The target, a KTSC domain-containing protein from Capnocytophaga (possibly just one domain of it), had this sequence: MNIKEINPNTVVVTTSYVTQNQHPIVSVFYDEDGDLQVFSQEGADMEKVQLITFQQILTIDPSLLTIGNLNKGEQFYRDSPKEQWRKK

The starting binder was a nanobody of 121 residues: QVQLVESGGGLVQAGGSLRLSCAASGYIDDDFYIGWFRQAPGKEREGVAAMIILISSKLYADSVKGRFTISRDKGKNTVYLQMDSLKPEDTATYYCAAVKQLGLDEREYHWGQGTQVTVSS

Backbone model:
């Protein structure tokens, strides 16, 4: 599936590091349940979990669209927002 | 109102497996997530795995990814943590929690009593 096909109202898992502290997104995981998880370098900090819409996450970082195609179970990462996404 | 009870902890040799259970009673709305946290003596509590109730999405700490699996019994208020390939550094008290964000820096936690996991070398 291409990431641009995701419904804008789809719920996305992230952390307050991304939504409140403006830490850059460096990890994107399309999990086995078909849900998108996006994190800063702090990772999946379970004391900081937030749920927002895909539209809201694209407002924060539209460069997520440059991932292109993704399948369930695939994770993409980058060392910084200046670099291209790499698949793990 | 929400009550959580953990079970399944114990002593196991390195490389072994344990399955923890978290039975929830009371009302948990879709805004909660249920997670497993652990705390070793002298260390800060850390999140291990969580399940987002609304979307069934699963989160894992990097240190347990590929070894631990969180799951939920359909139609029941029970969440499980399957722990495989256990290491001595996994030794800790494991807590189940139901967690909801209330505000900018505020979260509502409902904790279980904890269950001890000890991994011997």
């Amino acid at each position: 599936m291409n990431i641009k096909e995701i419904n804008p109202n789809t719920v996305v898992v992230t952390t307050s590091y991304v939504t409140q502290n403006q830490h850059p997104i460096v990890s994107v995981f399309y999990d086995e349940d078909g849900d998108l998880q996006v994190f800063s370098q702090e990772g999946a900090d379970m004391e900081k979990v937030q749920l927002i819409t895909f539209q809201q996450i694209l407002t924060i970082d539209p460069s997520l669209l440059t991932i292109g195609n993704l399948n369930k179970g695939e994770q993409f990462y980058r060392d910084s927002p200046k670099e291209q996404w790499r698949k793990k | 109102q929400v009550q959580l009870v953990e079970s399944g902890g114990g002593l196991v040799q390195a490389g072994g497996s344990l399955r923890l259970s978290c039975a929830a009673s009371g009302y948990i709305d879709d805004d909660f997530y249920i997670g497993w946290f652990r705390q070793a003596p002298g260390k800060e509590r850390e999140g291990v795995a969580a399940m987002i109730i609304l979307i069934s999405s699963k989160l894992y700490a990097d240190s347990v990814k590929g070894r631990f699996t969180i799951s939920r019994d359909k139609g029941k208020n029970t969440v499980y943590l399957q722990m495989d390939s256990l290491k001595p550094e996994d030794t800790a008290t494991y807590y189940c929690a139901a967690v909801k964000q209330l505000g900018l820096d505020e979260r509502e936690y409902h904790w279980g009593q904890g269950t001890q996991v000890t991994v011997s070398s």

Residues are numbered sequentially along each chain, not by an antibody scheme. Every structure and outcome here was computed, with no affinity measurement behind it.

The site lay mostly on the target's strands and loops. It combined hydrophobic side chains (V11, V13, M46, V49, L51) with an acidic cluster (D31, D33, D35) beside Q37. The binder's CDR2 spanned both: I52, I55 and L59 rested on the hydrophobic residues, S57 hydrogen-bonded to target D31 and Q37, and K58 formed a salt bridge with target D33. Binder Y33 in CDR1 and R107 in CDR3 hydrogen-bonded to the backbone of the target's M46 to V49 stretch. Each design was built on the current lead, initially this nanobody, and compared with it.

With I52L+S57D+L104Y, the target was predicted to be held more weakly. Binder L52 moved from target L51 to V13, and Y104 settled against target Q20. D57 kept the hydrogen bond to target Q37 but put a negative charge beside D31, D33 and D35, and binder K58 lost its salt bridge. Repulsion is a plausible cause, although the three substitutions were not separated.

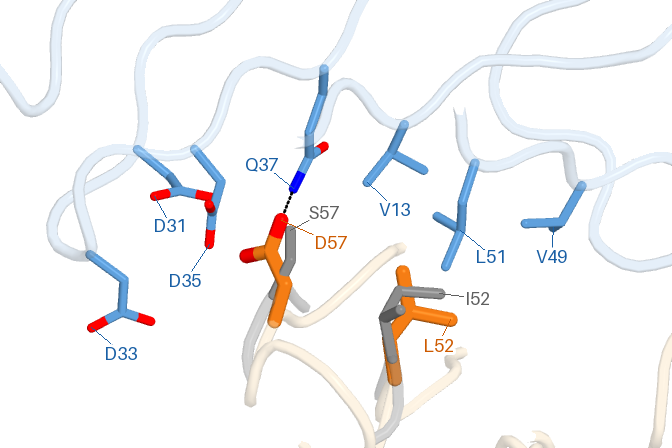
S57D and I52L are shown near target V13, D31, D33, D35, Q37 and L51, with old side chains gray, new ones orange and target residues blue. Throughout, dashed lines are the polar contacts of just the one model drawn; the text follows the consensus of the predictions, so the two can differ.

I34V likely left complex formation about unaffected, according to the prediction. Neither isoleucine nor valine at this CDR1 position made steady contact with the target, so removing a methyl group presumably mattered little to the interface.

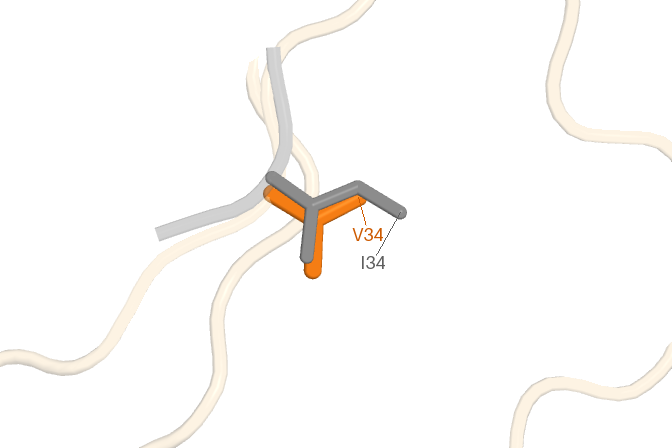
I34V is shown with no target residue close enough to draw.

In silico, the affinity of L104T+D105Y+R107F declined relative to the current lead. In CDR3, T104 leaned on target Q20, while Y105 only grazed it, as the aspartate had. F107 gave up arginine's hydrogen bonds to the backbone of target E47, K48 and V49. A phenyl ring cannot replace such bonds, which may explain the decline, though the other substitutions could have contributed.

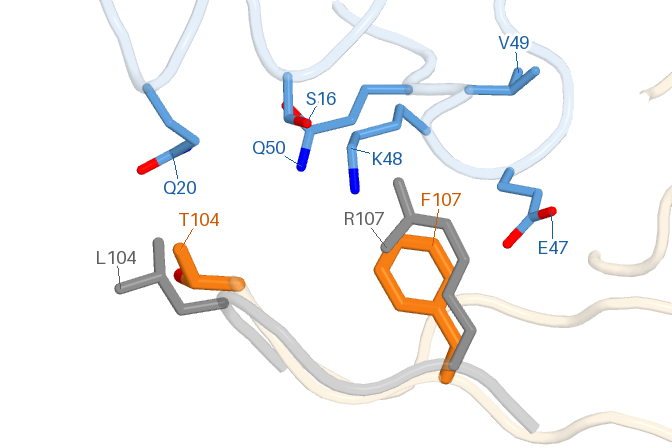
R107F and L104T are shown with target S16, Q20 and E47 to Q50.

Under R107K, the modelled grip on the target stayed about equally tight. Lysine still lay along target E47 and K48 and hydrogen-bonded to the backbone of V49. A long, positively charged donor apparently sufficed without arginine's other hydrogen bonds, but it offered no gain and was not kept.

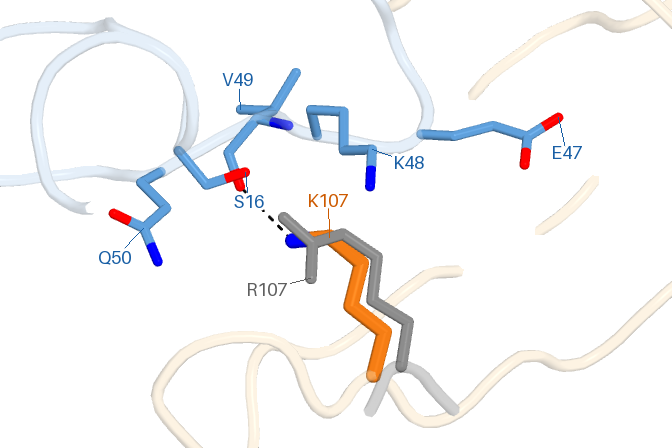
R107K is shown with target S16 and E47 to Q50.

L59V was predicted to disfavor complex formation. The CDR2 leucine had nestled against target V13 and Q37, whereas valine only brushed these and nearby F39, A44 and M46. The shorter side chain probably could not fill the space, and a new contact between binder K65 and target F29 did not compensate.

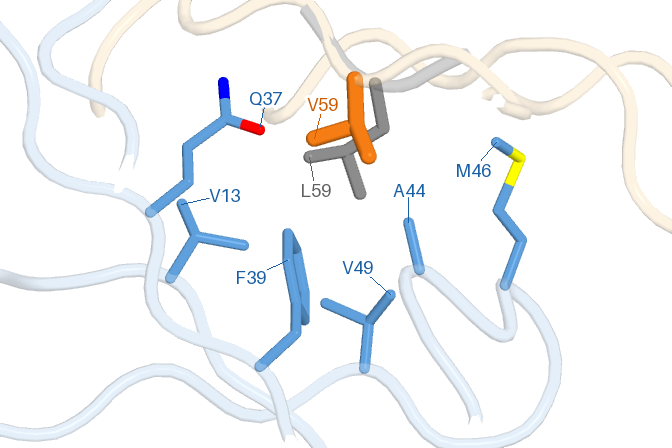
L59V is shown among target V13, Q37, F39, A44, M46 and V49.

The computed affinity of Y33G+S56K+L59Y fell far below the current lead's. No reliable binding arrangement emerged, so there were no new contacts to interpret. The design removed the tyrosine that bonded to target M46, added a lysine near target D33 and D35, and enlarged the leucine beside target V13. Their separate effects could not be distinguished.

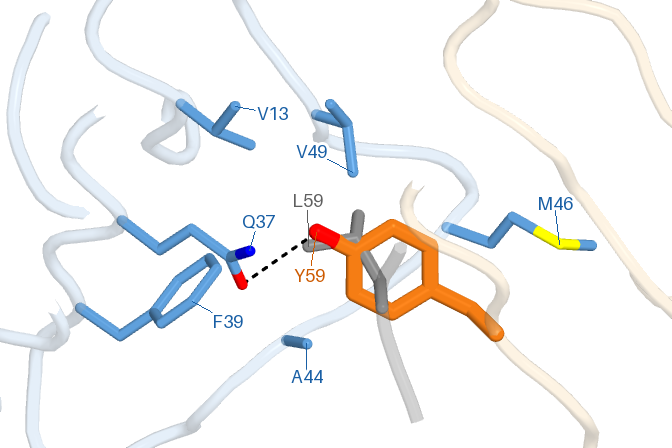
L59Y is shown with target V13, Q37, F39, A44, M46 and V49.

With Y33P, the target was expected to be held far more weakly. Proline still touched target V49 but lost the hydrogen bond to the M46 backbone. Binder K58 also lost its salt bridge, while binder Y109 picked up contacts with target E47. The tyrosine seems to have been an anchor, though proline may also have distorted CDR1.

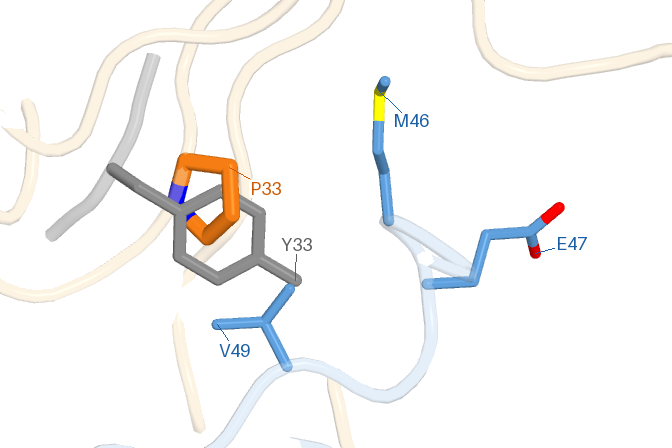
Y33P is shown beside target M46, E47 and V49.

S56T+S57Y+L104E strongly disfavored complex formation in the prediction, and the binder could not be placed with confidence. Binder S57 had sat close against target D31, D35 and Q37, where a tyrosine ring may have been too bulky. With three substitutions and no trustworthy contacts, that remained a guess.

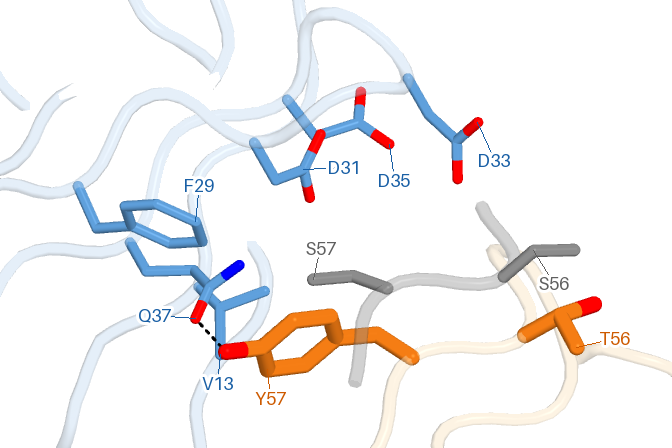
S57Y and S56T are shown with target V13, F29, D31, D33, D35 and Q37.

In silico, the affinity of I55T was on par with the current lead. Threonine kept isoleucine's contacts with target V11 and D35, while binder S57 traded its hydrogen bond to target Q37 for one to D35. Lying between a hydrophobic and an acidic residue, this CDR2 position seemed to accept either of these branched side chains. Isoleucine stayed.

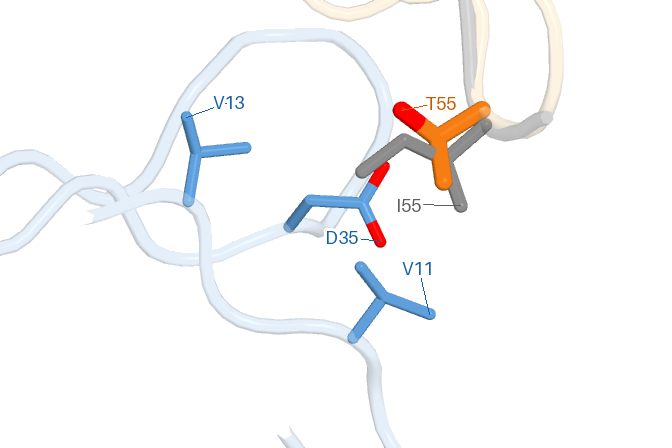
I55T is shown with target V11, V13 and D35.

With L104P, the target was predicted to be held more tightly. Leucine had hardly reached Q20 in the target's helix, whereas proline sat against it. Proline also restricts the backbone and may have steadied CDR3 in this setting, but the small change in contacts left the reason uncertain. This design became the current lead.

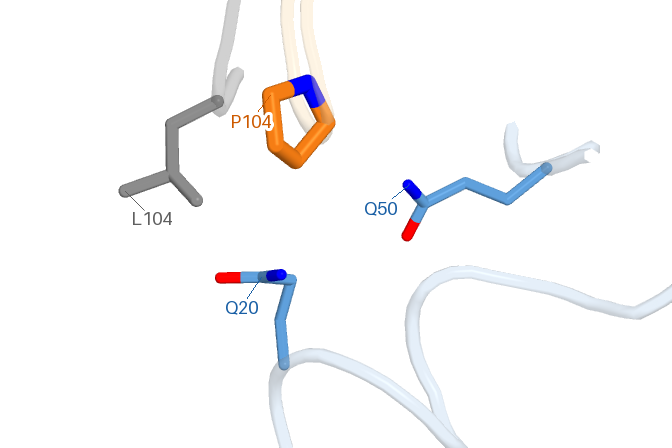
L104P is shown with target Q20 and Q50.

R107Y likely disfavored complex formation, going by the model. Tyrosine kept the hydrogen bonds to the backbone of target K48 and V49 and added one to S16, but it lost contact with E47 and removed a positive charge. Binder Y33, F37 and L59 all gained contacts, so the interactions gave no clear account of the decline.

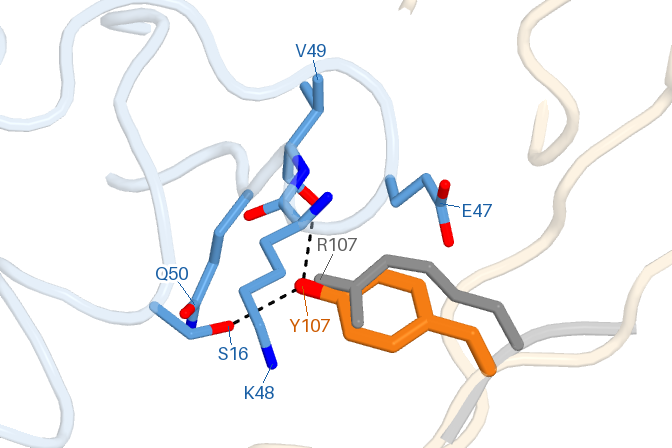
R107Y is shown with target S16 and E47 to Q50.

The computed affinity of L59W dropped far below the current lead's, with no dependable model of the complex. Tryptophan was probably too large for the space by target V13 and Q37. Together with the valine result, this suggested a site suited to a side chain of leucine's size.

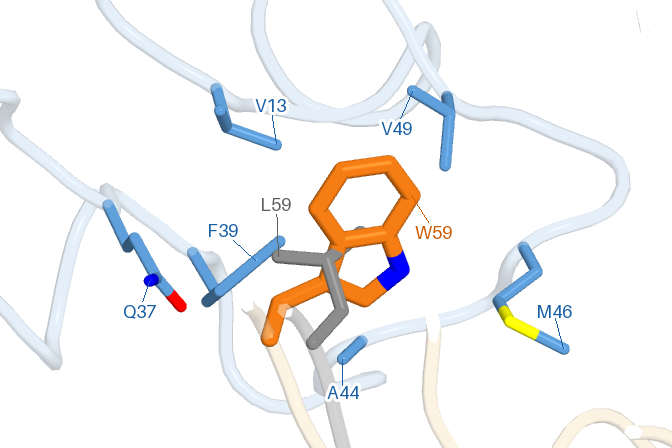
L59W is shown with target V13, Q37, F39, A44, M46 and V49.

Adopting Q101R was expected to tighten the hold on the target. Glutamine at this CDR3 position had rested on target Q50, while arginine lay across V49 and L51. Its long aliphatic stem can cover hydrophobic surface, and its charge may suit an acidic target, although no salt bridge appeared. The current lead now carried Q101R+L104P.

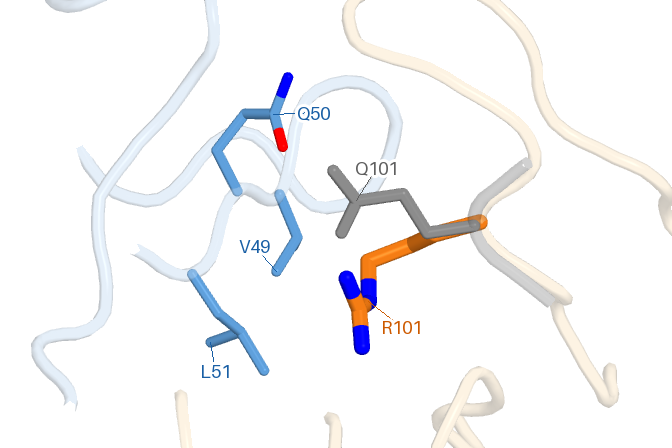
Q101R is shown with target V49, Q50 and L51.

R107Y, made on this new lead, was again predicted to disfavor complex formation. Tyrosine preserved the backbone hydrogen bonds to target K48 and V49 and reached S16. Arginine was no longer touching target E47, so losing that contact could not explain both results. Binder R101 parted from target L51 and P104 from Q20, hinting at a shift in CDR3.

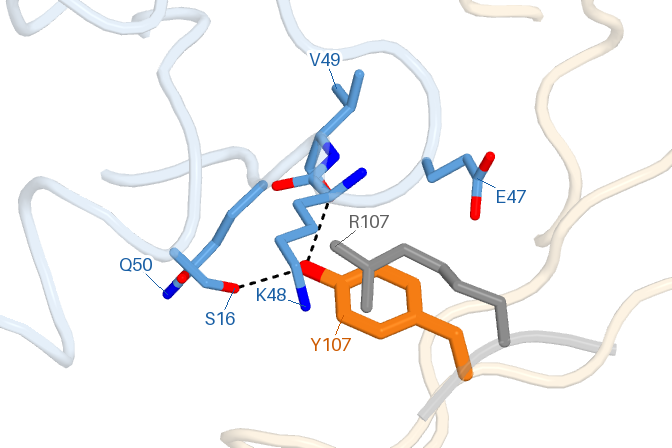
R107Y is shown with target S16, E47, K48, V49 and Q50.

In silico, the affinity of F32L roughly matched the current lead's. The CDR1 phenylalanine had made no steady contact, while leucine reached target V49 and L51. However, binder Y33 lost V49 and binder R101 lost L51, so the hydrophobic coverage seemed mainly to change hands. The lead was unchanged.

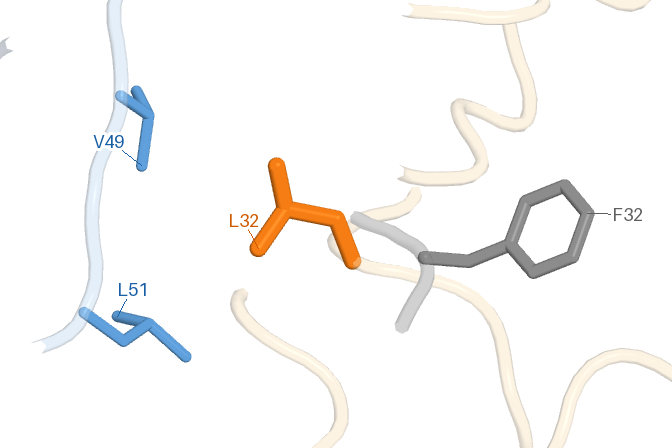
F32L is shown with target V49 and L51.

With S57H, the modelled hold on the target was far weaker. Histidine hydrogen-bonded to target D31, D35 and Q37 and pressed against V13, but binder K58 lost its salt bridge to target D33 and binder L54 lost contact with target L51. The ring probably displaced CDR2, costing more than its own interactions supplied.

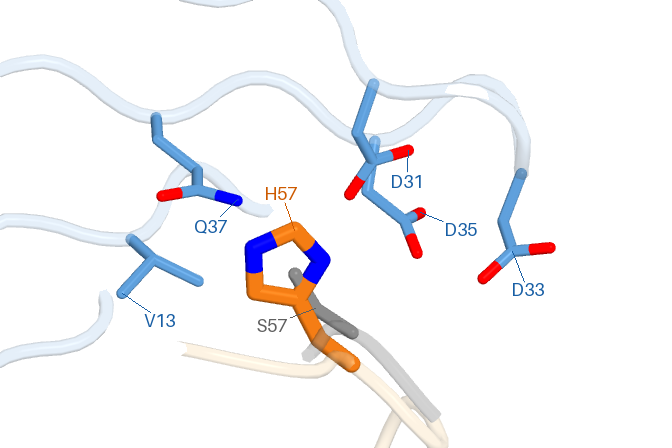
S57H is shown with target V13, D31, D33, D35 and Q37.

F32L+E106D+R107Y was predicted to favor complex formation, and it became the current lead. Binder L32 covered target V49 and L51, and Y107 lay against K48 and V49 while bonding to their backbone. D106, like the glutamate before it, made no steady contact. Binder R101 left target L51 to rest on Q50 and hydrogen-bond to Q20, from which P104 drew back.

Alone, F32L had been neutral and R107Y unfavorable, and E106D was never tried separately. The substitutions may have cooperated in rearranging CDR3, but none could be credited individually.

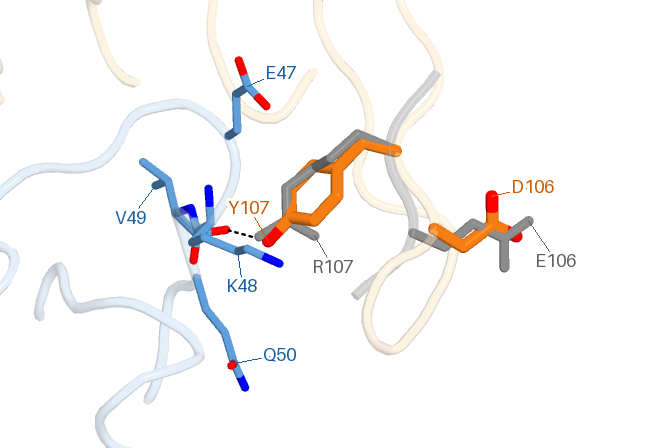
R107Y and E106D are shown with target E47, K48, V49 and Q50.

The computed affinity of the reversion P104L was about level with the current lead. Leucine regained closer contact with target Q20, while binder R101 lost its hydrogen bond to that residue, possibly an even exchange. Proline's earlier advantage thus appeared to depend on its surroundings. The lead kept P104.

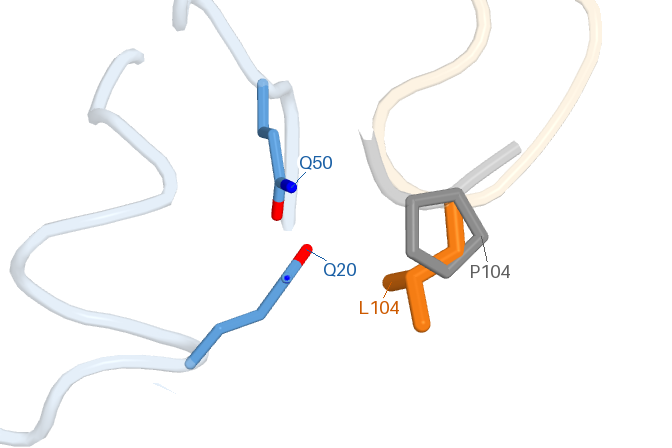
P104L is shown with target Q20 and Q50.

The best design overall carried F32L+Q101R+L104P+E106D+R107Y. It was predicted to bind far better than the starting nanobody, with a confidently modelled interface, and had this sequence: QVQLVESGGGLVQAGGSLRLSCAASGYIDDDLYIGWFRQAPGKEREGVAAMIILISSKLYADSVKGRFTISRDKGKNTVYLQMDSLKPEDTATYYCAAVKRLGPDDYEYHWGQGTQVTVSS

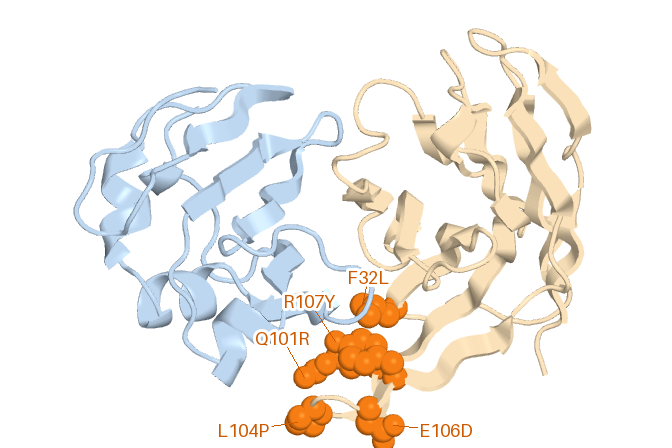
The final complex is shown with the target pale blue, the binder pale orange and the side chains that differ from the start as orange spheres.

For this target, the predictions favored keeping the CDR2 core: a small serine at binder position 57 bonding to target D31, a lysine at 58 pairing with target D33, and a leucine at 59 against target V13 and Q37. Binder I52, L54 and I55 covered target V11 and L51, with threonine tolerated at 55. In CDR1, they favored tyrosine at 33, bonded to the backbone of target M46, and accommodated leucine at 32 over target V49 and L51.

In CDR3, the predictions favored arginine at 101 and, less consistently, proline at 104, while binder D105 formed a salt bridge with target K48 in the final model. Position 107 appeared to need a hydrogen-bond donor for the target backbone around V49. Arginine or lysine served, whereas tyrosine was favored only alongside F32L+E106D.

The changes to avoid, by these predictions, were a ring or a negative charge at binder position 57, a smaller or much larger side chain at 59, loss of the tyrosine at 33, and a side chain unable to hydrogen-bond at 107, though some of these were seen only in combination. Added contacts were a poor guide whenever neighboring binder residues lost theirs.